Q: What surface does this nanobody cover on its target, a plasmid stabilization system protein from Pedobacter?

The target sequence is MEYDAVFSSHVKDELQESYDWYEGKQLGLGERFLTIIERAVSTICRHPAAFSIKLNKFREYPVPKFLYVIIYEIVPDKGGVYILHVFNTYLNPKKK

The starting nanobody is EVQLVESGGGLVQAGGSLRLSCVASGITGSRFRMAWYRQPPGNERDWVATIILVVTRYADSVKGRFTVSRDNAKNTLYLQMNSLEPEDTATYYCWDLDRRIWGQGTLVTVSS

Co-folded model of the target and the binder:
């Protein structure tokens, strides 16, 4: 069963900022970053309940290689996954 | 049975605006990686914009004038085109990067 992903406005800003930052460090690194995030979101959509609830109904997906976590919520009645945040855990060690 | 259908093209005066739509049908998976291309009369298809997840990129010739957005509930990709110039005249196509599927195209003509 594969759910549909919906992205918050916060995630748009977070991903655009991260993309610009990585691309500024090395041409093409932003594209590699987005590919890894896209694969992580696809995994969440296929297995939305695979990770435990950390706070209320929010779940965390640890993104390998870039030290990011994806915060998401499952809406089973709609078959949807709401992607709420994408945080860099190294730069933001204090999360919630 | 997977199809992308563009619409919203037409004739517009220079300086005007149009919003193009690209509706996906027969697709059940994600459409995270999408793009807009255009083909001016007698020329090759040129890249216009890409959206991956929610991150957008634009060709230099359209930056600040064109905006890509999407409505996942409607399976629709949008291209808002402002401050149109005669050189924007082309058939506009949407492209699914993962599935490698083109839409049928919608003609935009910008008159002087």
């Amino acid at each position: 069963m594969e759910y549909d992903a919906v992205f918050s406005s916060h995630v748009k800003d977070e991903l655009q900022e991260s993309y610009d930052w990585y691309e500024g460090k090395q041409l093409g690194l932003g594209e590699r970053f987005l590919t890894i995030i896209e694969r992580a979101v696809s995994t969440i959509c296929r297995h939305p309940a695979a990770f435990s609830i950390k706070l209320n109904k929010f779940r965390e997906y640890p993104v390998p290689k870039f030290l990011y976590v994806i915060i998401y919520e499952i809406v089973p009645d709609k078959g949807g996954v709401y992607i709420l945040h994408v945080f860099n855990t190294y730069l933001n060690p204090k999360k919630k | 049975e997977v199809q992308l259908v563009e619409s919203g093209g037409g004739l517009v005066q220079a300086g005007g605006s149009l919003r193009l739509s690209c509706v996906a049908s027969g697709i059940t998976g994600s459409r995270f990686r999408m793009a807009w291309y255009r083909q001016p009369p007698g020329n090759e298809r040129d890249w216009v914009a890409t959206i991956i997840l929610v991150v957008t990129r634009y060709a230099d010739s359209v930056k600040g004038r064109f905006t890509v957005s999407r409505d996942n509930a409607k399976n629709t990709l949008y291209l808002q085109m402002n401050s149109l110039e005669p050189e924007d005249t082309a058939t506009y196509y949407c492209w699914d990067l993962d599935r490698r599927i083109w839409g049928q195209g919608t003609l935009v003509t910008v008159s002087s």

A: It covers a helical face and a neighboring strand, where the target's hydrophobic F7, L15, L34, I37 and V41 lie beside acidic E31 and E38. Numbering runs sequentially along each chain, not by an antibody scheme. All structures and binding outcomes here are computed predictions, not laboratory measurements.

Q: How does the first round, V55T+R57D in the binder's CDR2, fare?

A: V55 rests against target L15, Q16, Y19 and L34, while R57 packs and hydrogen-bonds with target Y19 and forms a salt bridge to E31. The pair is predicted to be damaging, so the starting design stays. No reliable pose emerges, but an aspartate near target E31 could be repelled, and threonine may suit the hydrophobic patch less well.

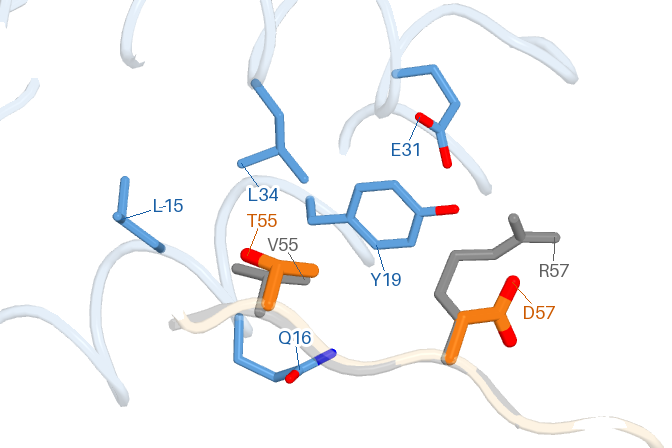
V55T+R57D overlaid on the earlier pose, with old side chains gray, new ones orange, and target L15, Q16, Y19, E31 and L34 blue. Dashes in these pictures mark polar contacts in a single prediction; the discussion ignores those that don't recur across predictions.

Q: What about I52T, also in CDR2?

A: I52 leans on target L34. The variant scores below the starting design and is dropped. Its placement is uncertain, though the smaller threonine plausibly covers that leucine poorly.

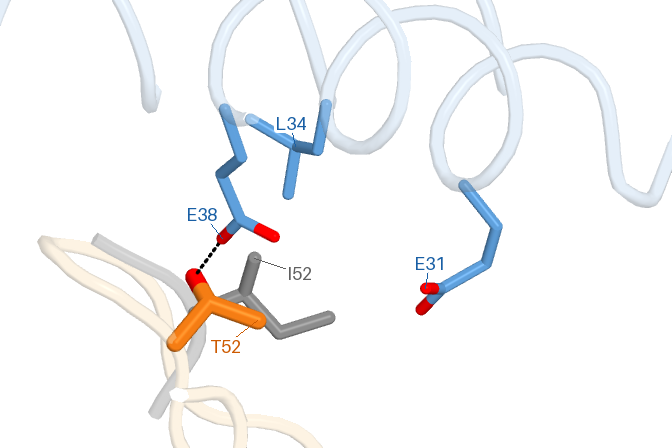
I52T beside target E31, L34 and E38.

Q: And I52H?

A: This replaces the same contact with target L34. It is predicted to be advantageous and becomes the best design so far. Histidine keeps that contact and hydrogen-bonds to target E31 and E38, while binder T56 gains a backbone hydrogen bond to target Q16. These bonds seem to outweigh some packing lost by binder F32 and L53.

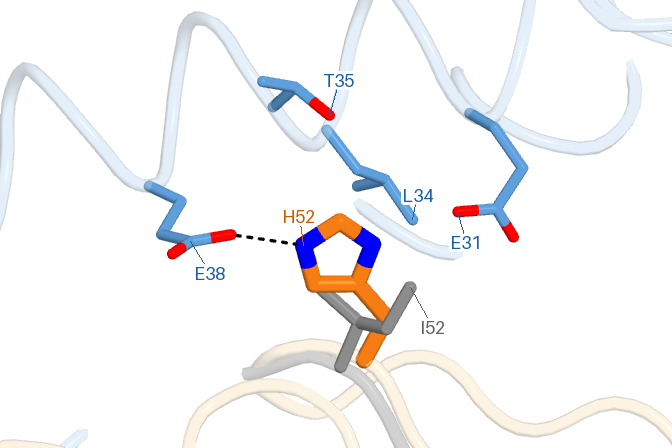
I52H among target E31, L34, T35 and E38.

Q: What does H52S+V55I do?

A: H52 holds target E31, L34 and E38, and V55 meets target L15, Q16, Y19 and L34. Predicted binding is reduced, so neither is kept. The pose shifts, serine only grazes target L34, and isoleucine misses Y19. Serine is probably too short to span the glutamates, though either substitution could be responsible.

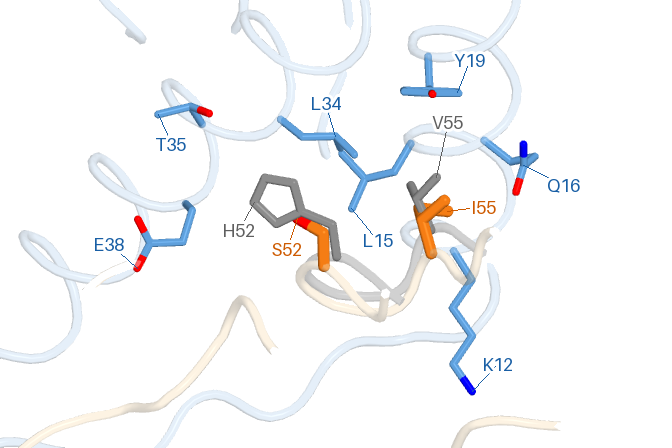
H52S+V55I with target L15, Q16, Y19, L34 and E38.

Q: How about R31K in CDR1?

A: Binder R31 has no stable contact with the target. Predicted binding is essentially unchanged, and arginine stays. Lysine finds no lasting partner either, which likely explains the tolerance.

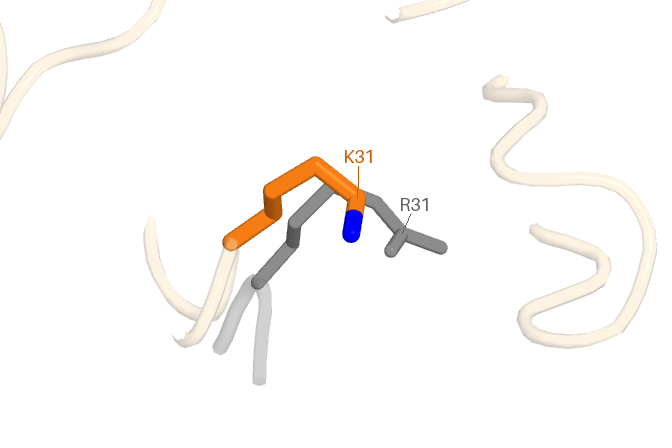
R31K, with no target residue near enough to draw.

Q: What happens with S30Y+H52T?

A: S30 in CDR1 has no steady partner, whereas H52 bonds to target E31 and E38 and touches L34. The pair is computed to be unfavorable and is discarded. Tyrosine merely brushes target D4 and A5. Threonine retains target L34 but neither hydrogen bond, a plausible source of the loss.

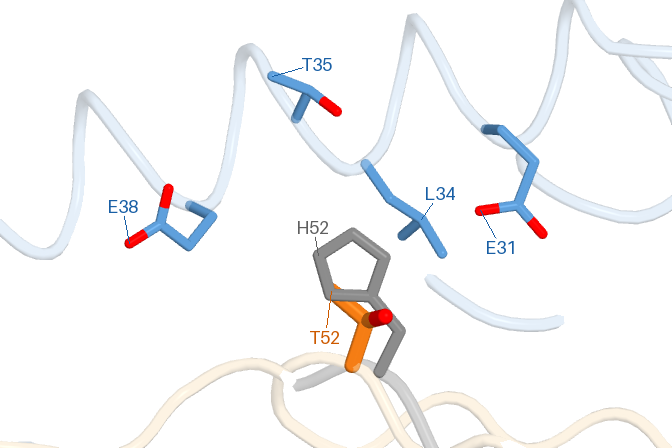
H52T near target E31, L34, T35 and E38.

Q: And H52Y+L53S?

A: Next to H52 and its glutamate partners, binder L53 lies against target I37 and E38. The variant scores far below the best design so far and is set aside. It cannot be placed with confidence; tyrosine may crowd the histidine's site, and serine may give up needed packing.

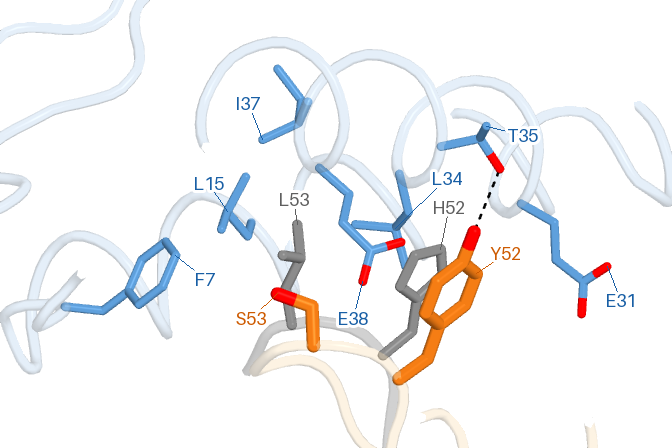
H52Y+L53S with target E31, L34, I37 and E38.

Q: What comes of S30N+V54T?

A: S30 lacks a regular contact, and V54 in CDR2 sits against target F7 and K12. Predicted binding is improved, and both are carried forward. Asparagine hydrogen-bonds to target E2 and the backbone of Y3 and A5, and rests on D4. Threonine keeps valine's partners, while binder F32 gains packing with target A5, F7 and V41. The asparagine's bonds are a likely reason, though neither substitution appears alone.

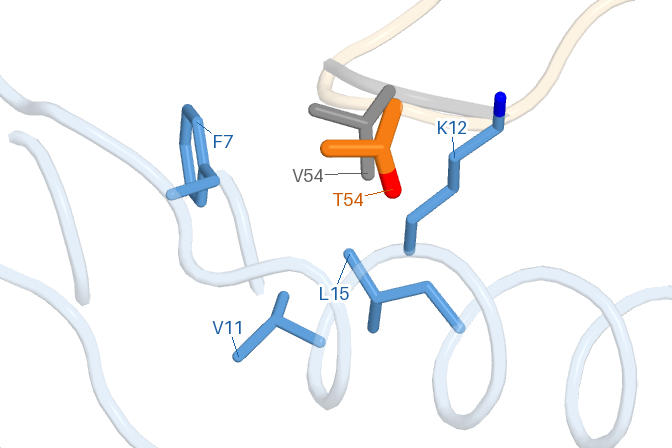
V54T beside target F7, V11, K12 and L15.

Q: What about N30Y+T54A?

A: N30 has those bonds to target E2, Y3 and A5, and T54 touches target F7 and K12. The pair is predicted to be strongly damaging and is dropped. Tyrosine lies on target A5 and F7 without the hydrogen bonds, and binder F32 loses those same partners, suggesting that the rings compete. Alanine reaches only target K12.

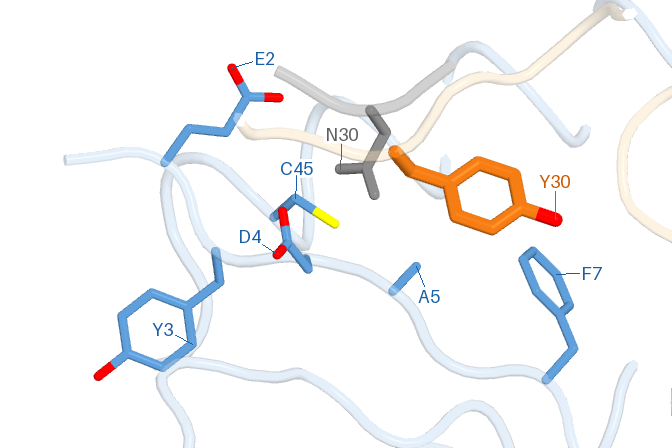
N30Y with target E2, Y3, D4, A5 and F7.

Q: How does L53Y fare?

A: In the best design so far, L53 nestles among target F7, L15, I37 and E38. The variant is much less likely to bind, by the model, so leucine stays. There is no dependable pose, but tyrosine may be too bulky and polar for this site.

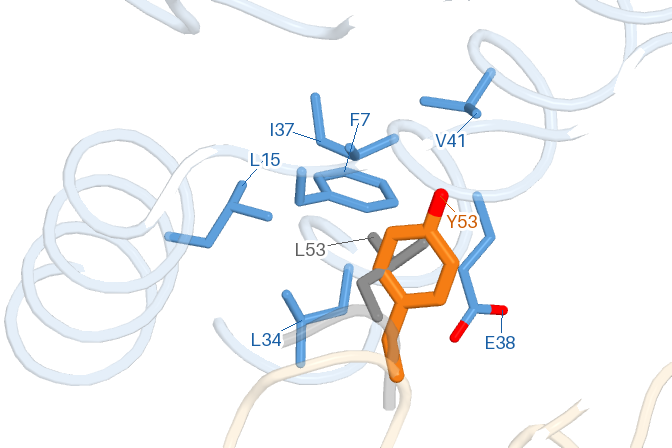
L53Y among target F7, L15, I37 and E38.

Q: What does T28N+D98R do?

A: T28 in CDR1 makes no lasting contact, while D98 in CDR3 puts a negative charge near target E38. The pair is computed to be favorable and gives the new best design so far. N28 remains unengaged, and R98 only skims target E38. Relief of charge repulsion is the likely explanation, although the two effects are not separated.

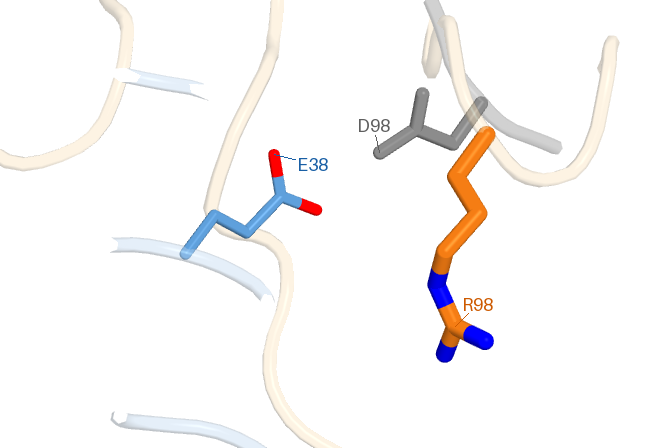
D98R near target E38.

Q: And R57M?

A: R57 packs and hydrogen-bonds with target Y19 and pairs with the charge of E31. Methionine is predicted to be tolerated, scoring about level, and is not adopted. It lies against both target residues, though the salt bridge and hydrogen bond go. Binder R33 and H52 also lose bonds to target E31, as does framework N72 to target A5. Packing by a long side chain may matter more here than charge.

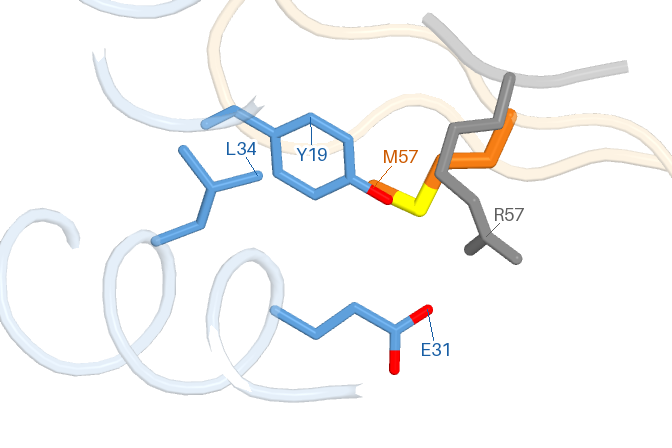
R57M beside target Y19, E31 and L34.

Q: What about L53T?

A: Leucine contacts target F7, L15, I37 and E38. Predicted binding is sharply reduced, and the substitution is rejected. Threonine touches only target E38, apparently too short to reach the hydrophobic residues.

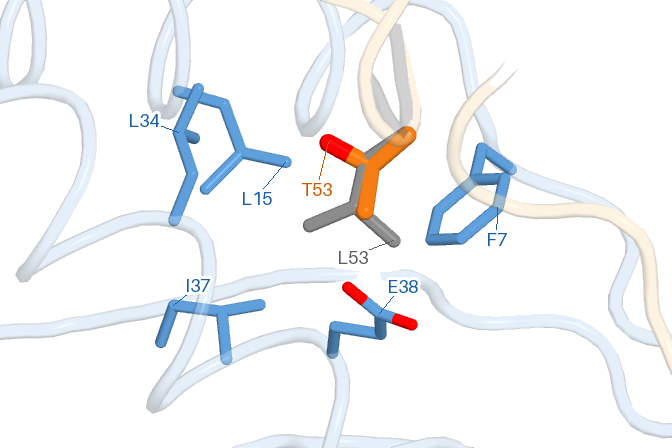
L53T with target F7, L15, I37 and E38.

Q: How does the round with L53G+T56S go?

A: L53 fills that same site, while binder T56 lightly touches target Q16. The variant scores far below the best design so far, which stands. No trustworthy pose results, but removing leucine's side chain probably leaves the hydrophobic patch uncovered.

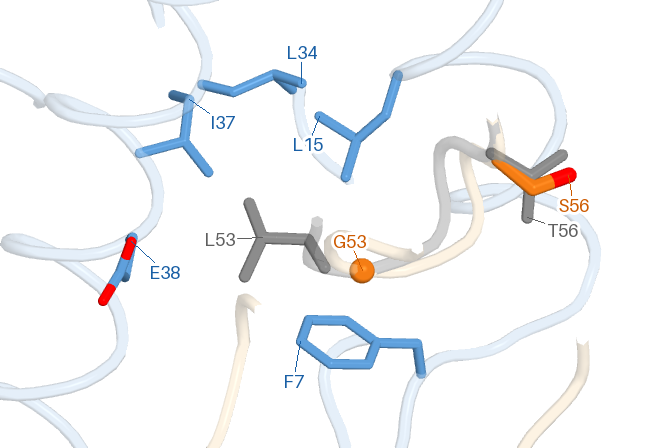
L53G+T56S overlaid on the earlier pose, with target F7, L15, I37 and E38.

Q: And R57G?

A: Arginine spans target Y19 and E31. Glycine is computed to be highly unfavorable, so R57 remains. It makes no stable contact, and the contrast with methionine suggests that this position needs enough length to lie against target Y19.

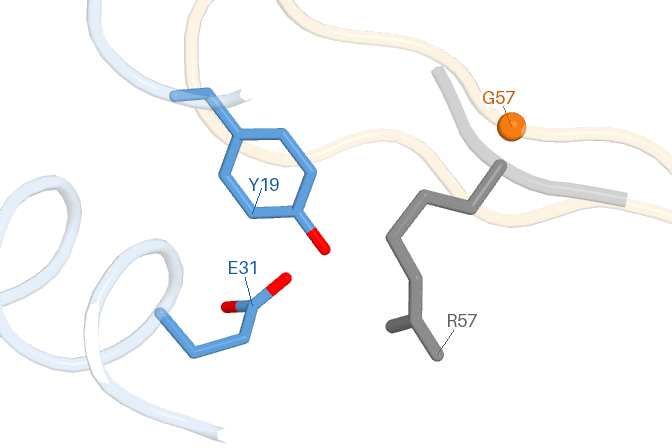
R57G near target Y19 and E31.

Q: What happens with F32I+R33V in CDR1?

A: F32 covers target A5, F7, E38 and V41, and R33 forms a salt bridge with target E31. The pair is predicted to be severely damaging and is not kept. Neither new residue holds a contact. Binder N30 loses its bonds to target E2 and Y3, and binder L53 loses target F7. A new salt bridge from binder R31 to target E2 apparently cannot make up for the shorter side chains.

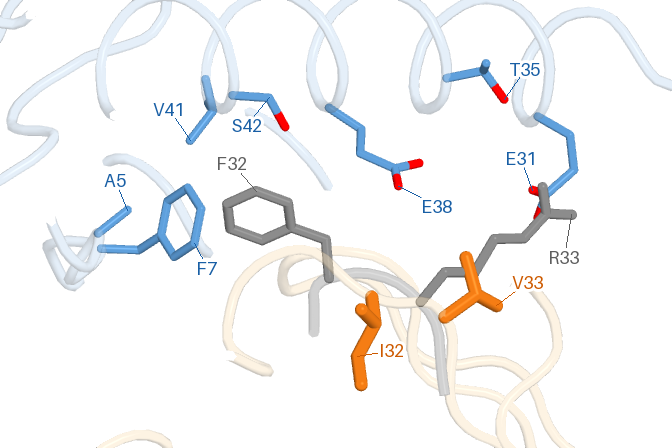
F32I+R33V with target A5, F7, E31, E38 and V41.

Q: What about N30W+T54K?

A: N30 bonds to target E2, Y3 and A5, and T54 adjoins target F7 and K12. By the model, the variant is far less likely to bind, and it is discarded. Its pose is unresolved, but tryptophan may not fit, and lysine could repel target K12.

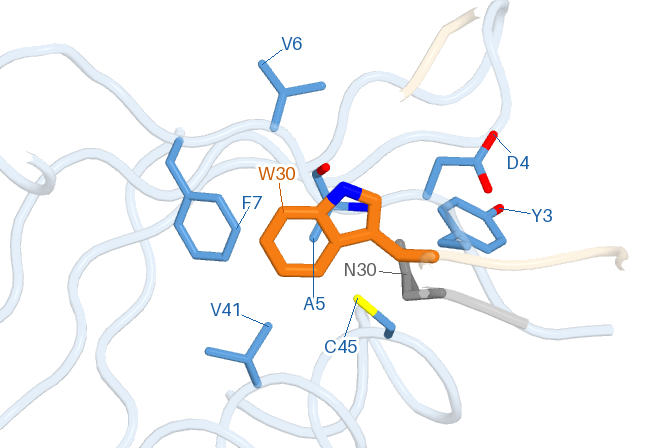
N30W overlaid on the earlier pose, with target Y3, D4, A5 and F7.

Q: And F32W+R98K?

A: F32 rests on target A5, F7, E38 and V41, and R98 just reaches target E38. The pair scores below the best design so far and is dropped. Both new residues keep those partners, while binder N30 loses its bond to the backbone of target Y3. The larger ring may nudge CDR1, but the contacts explain little.

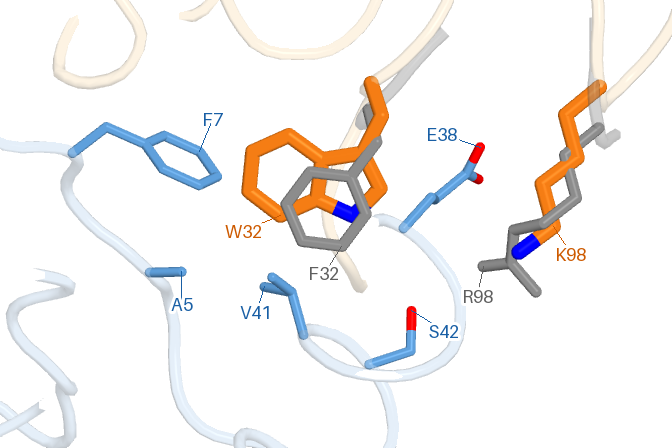
F32W+R98K beside target A5, F7, E38 and V41.

Q: Which design is best overall?

A: It carries T28N+S30N+I52H+V54T+D98R. Its predicted binding is greatly improved over the start, and its interface is modelled with confidence.

Its sequence is EVQLVESGGGLVQAGGSLRLSCVASGINGNRFRMAWYRQPPGNERDWVATIHLTVTRYADSVKGRFTVSRDNAKNTLYLQMNSLEPEDTATYYCWDLRRRIWGQGTLVTVSS

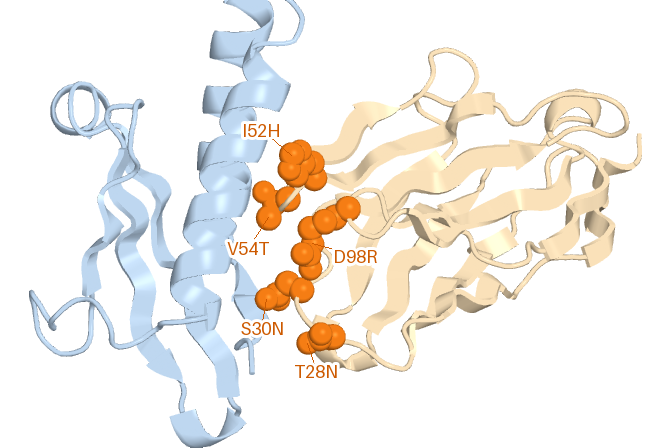
The final complex, with the target pale blue, the binder pale orange and side chains that differ from the start as orange spheres.

Q: What does this target want from a binder?

A: The predictions favor a closely fitted hydrophobic center: binder F32 over target A5, F7 and V41, binder L53 among target F7, L15 and I37, and binder V55 against target L15, Y19 and L34. The case for leucine at 53 is clearest, since tyrosine and threonine each score far below it.

Around that center, they favor polar side chains that reach a partner: histidine at 52 between target E31 and E38, and probably asparagine at 30 along the target's backbone. Binder R33 adds a salt bridge to target E31, and binder N72 a bond to the backbone of target A5. Position 57 suits a long side chain against target Y19, either arginine or methionine, and 54 accommodates compact, branched threonine or valine.

The predictions argue against threonine at 52 and glycine at 57. Less certainly, because the evidence comes from paired substitutions, they disfavor large aromatics at 30, shortening 32 and 33, lysine facing target K12, and acidic residues near target E31 or E38.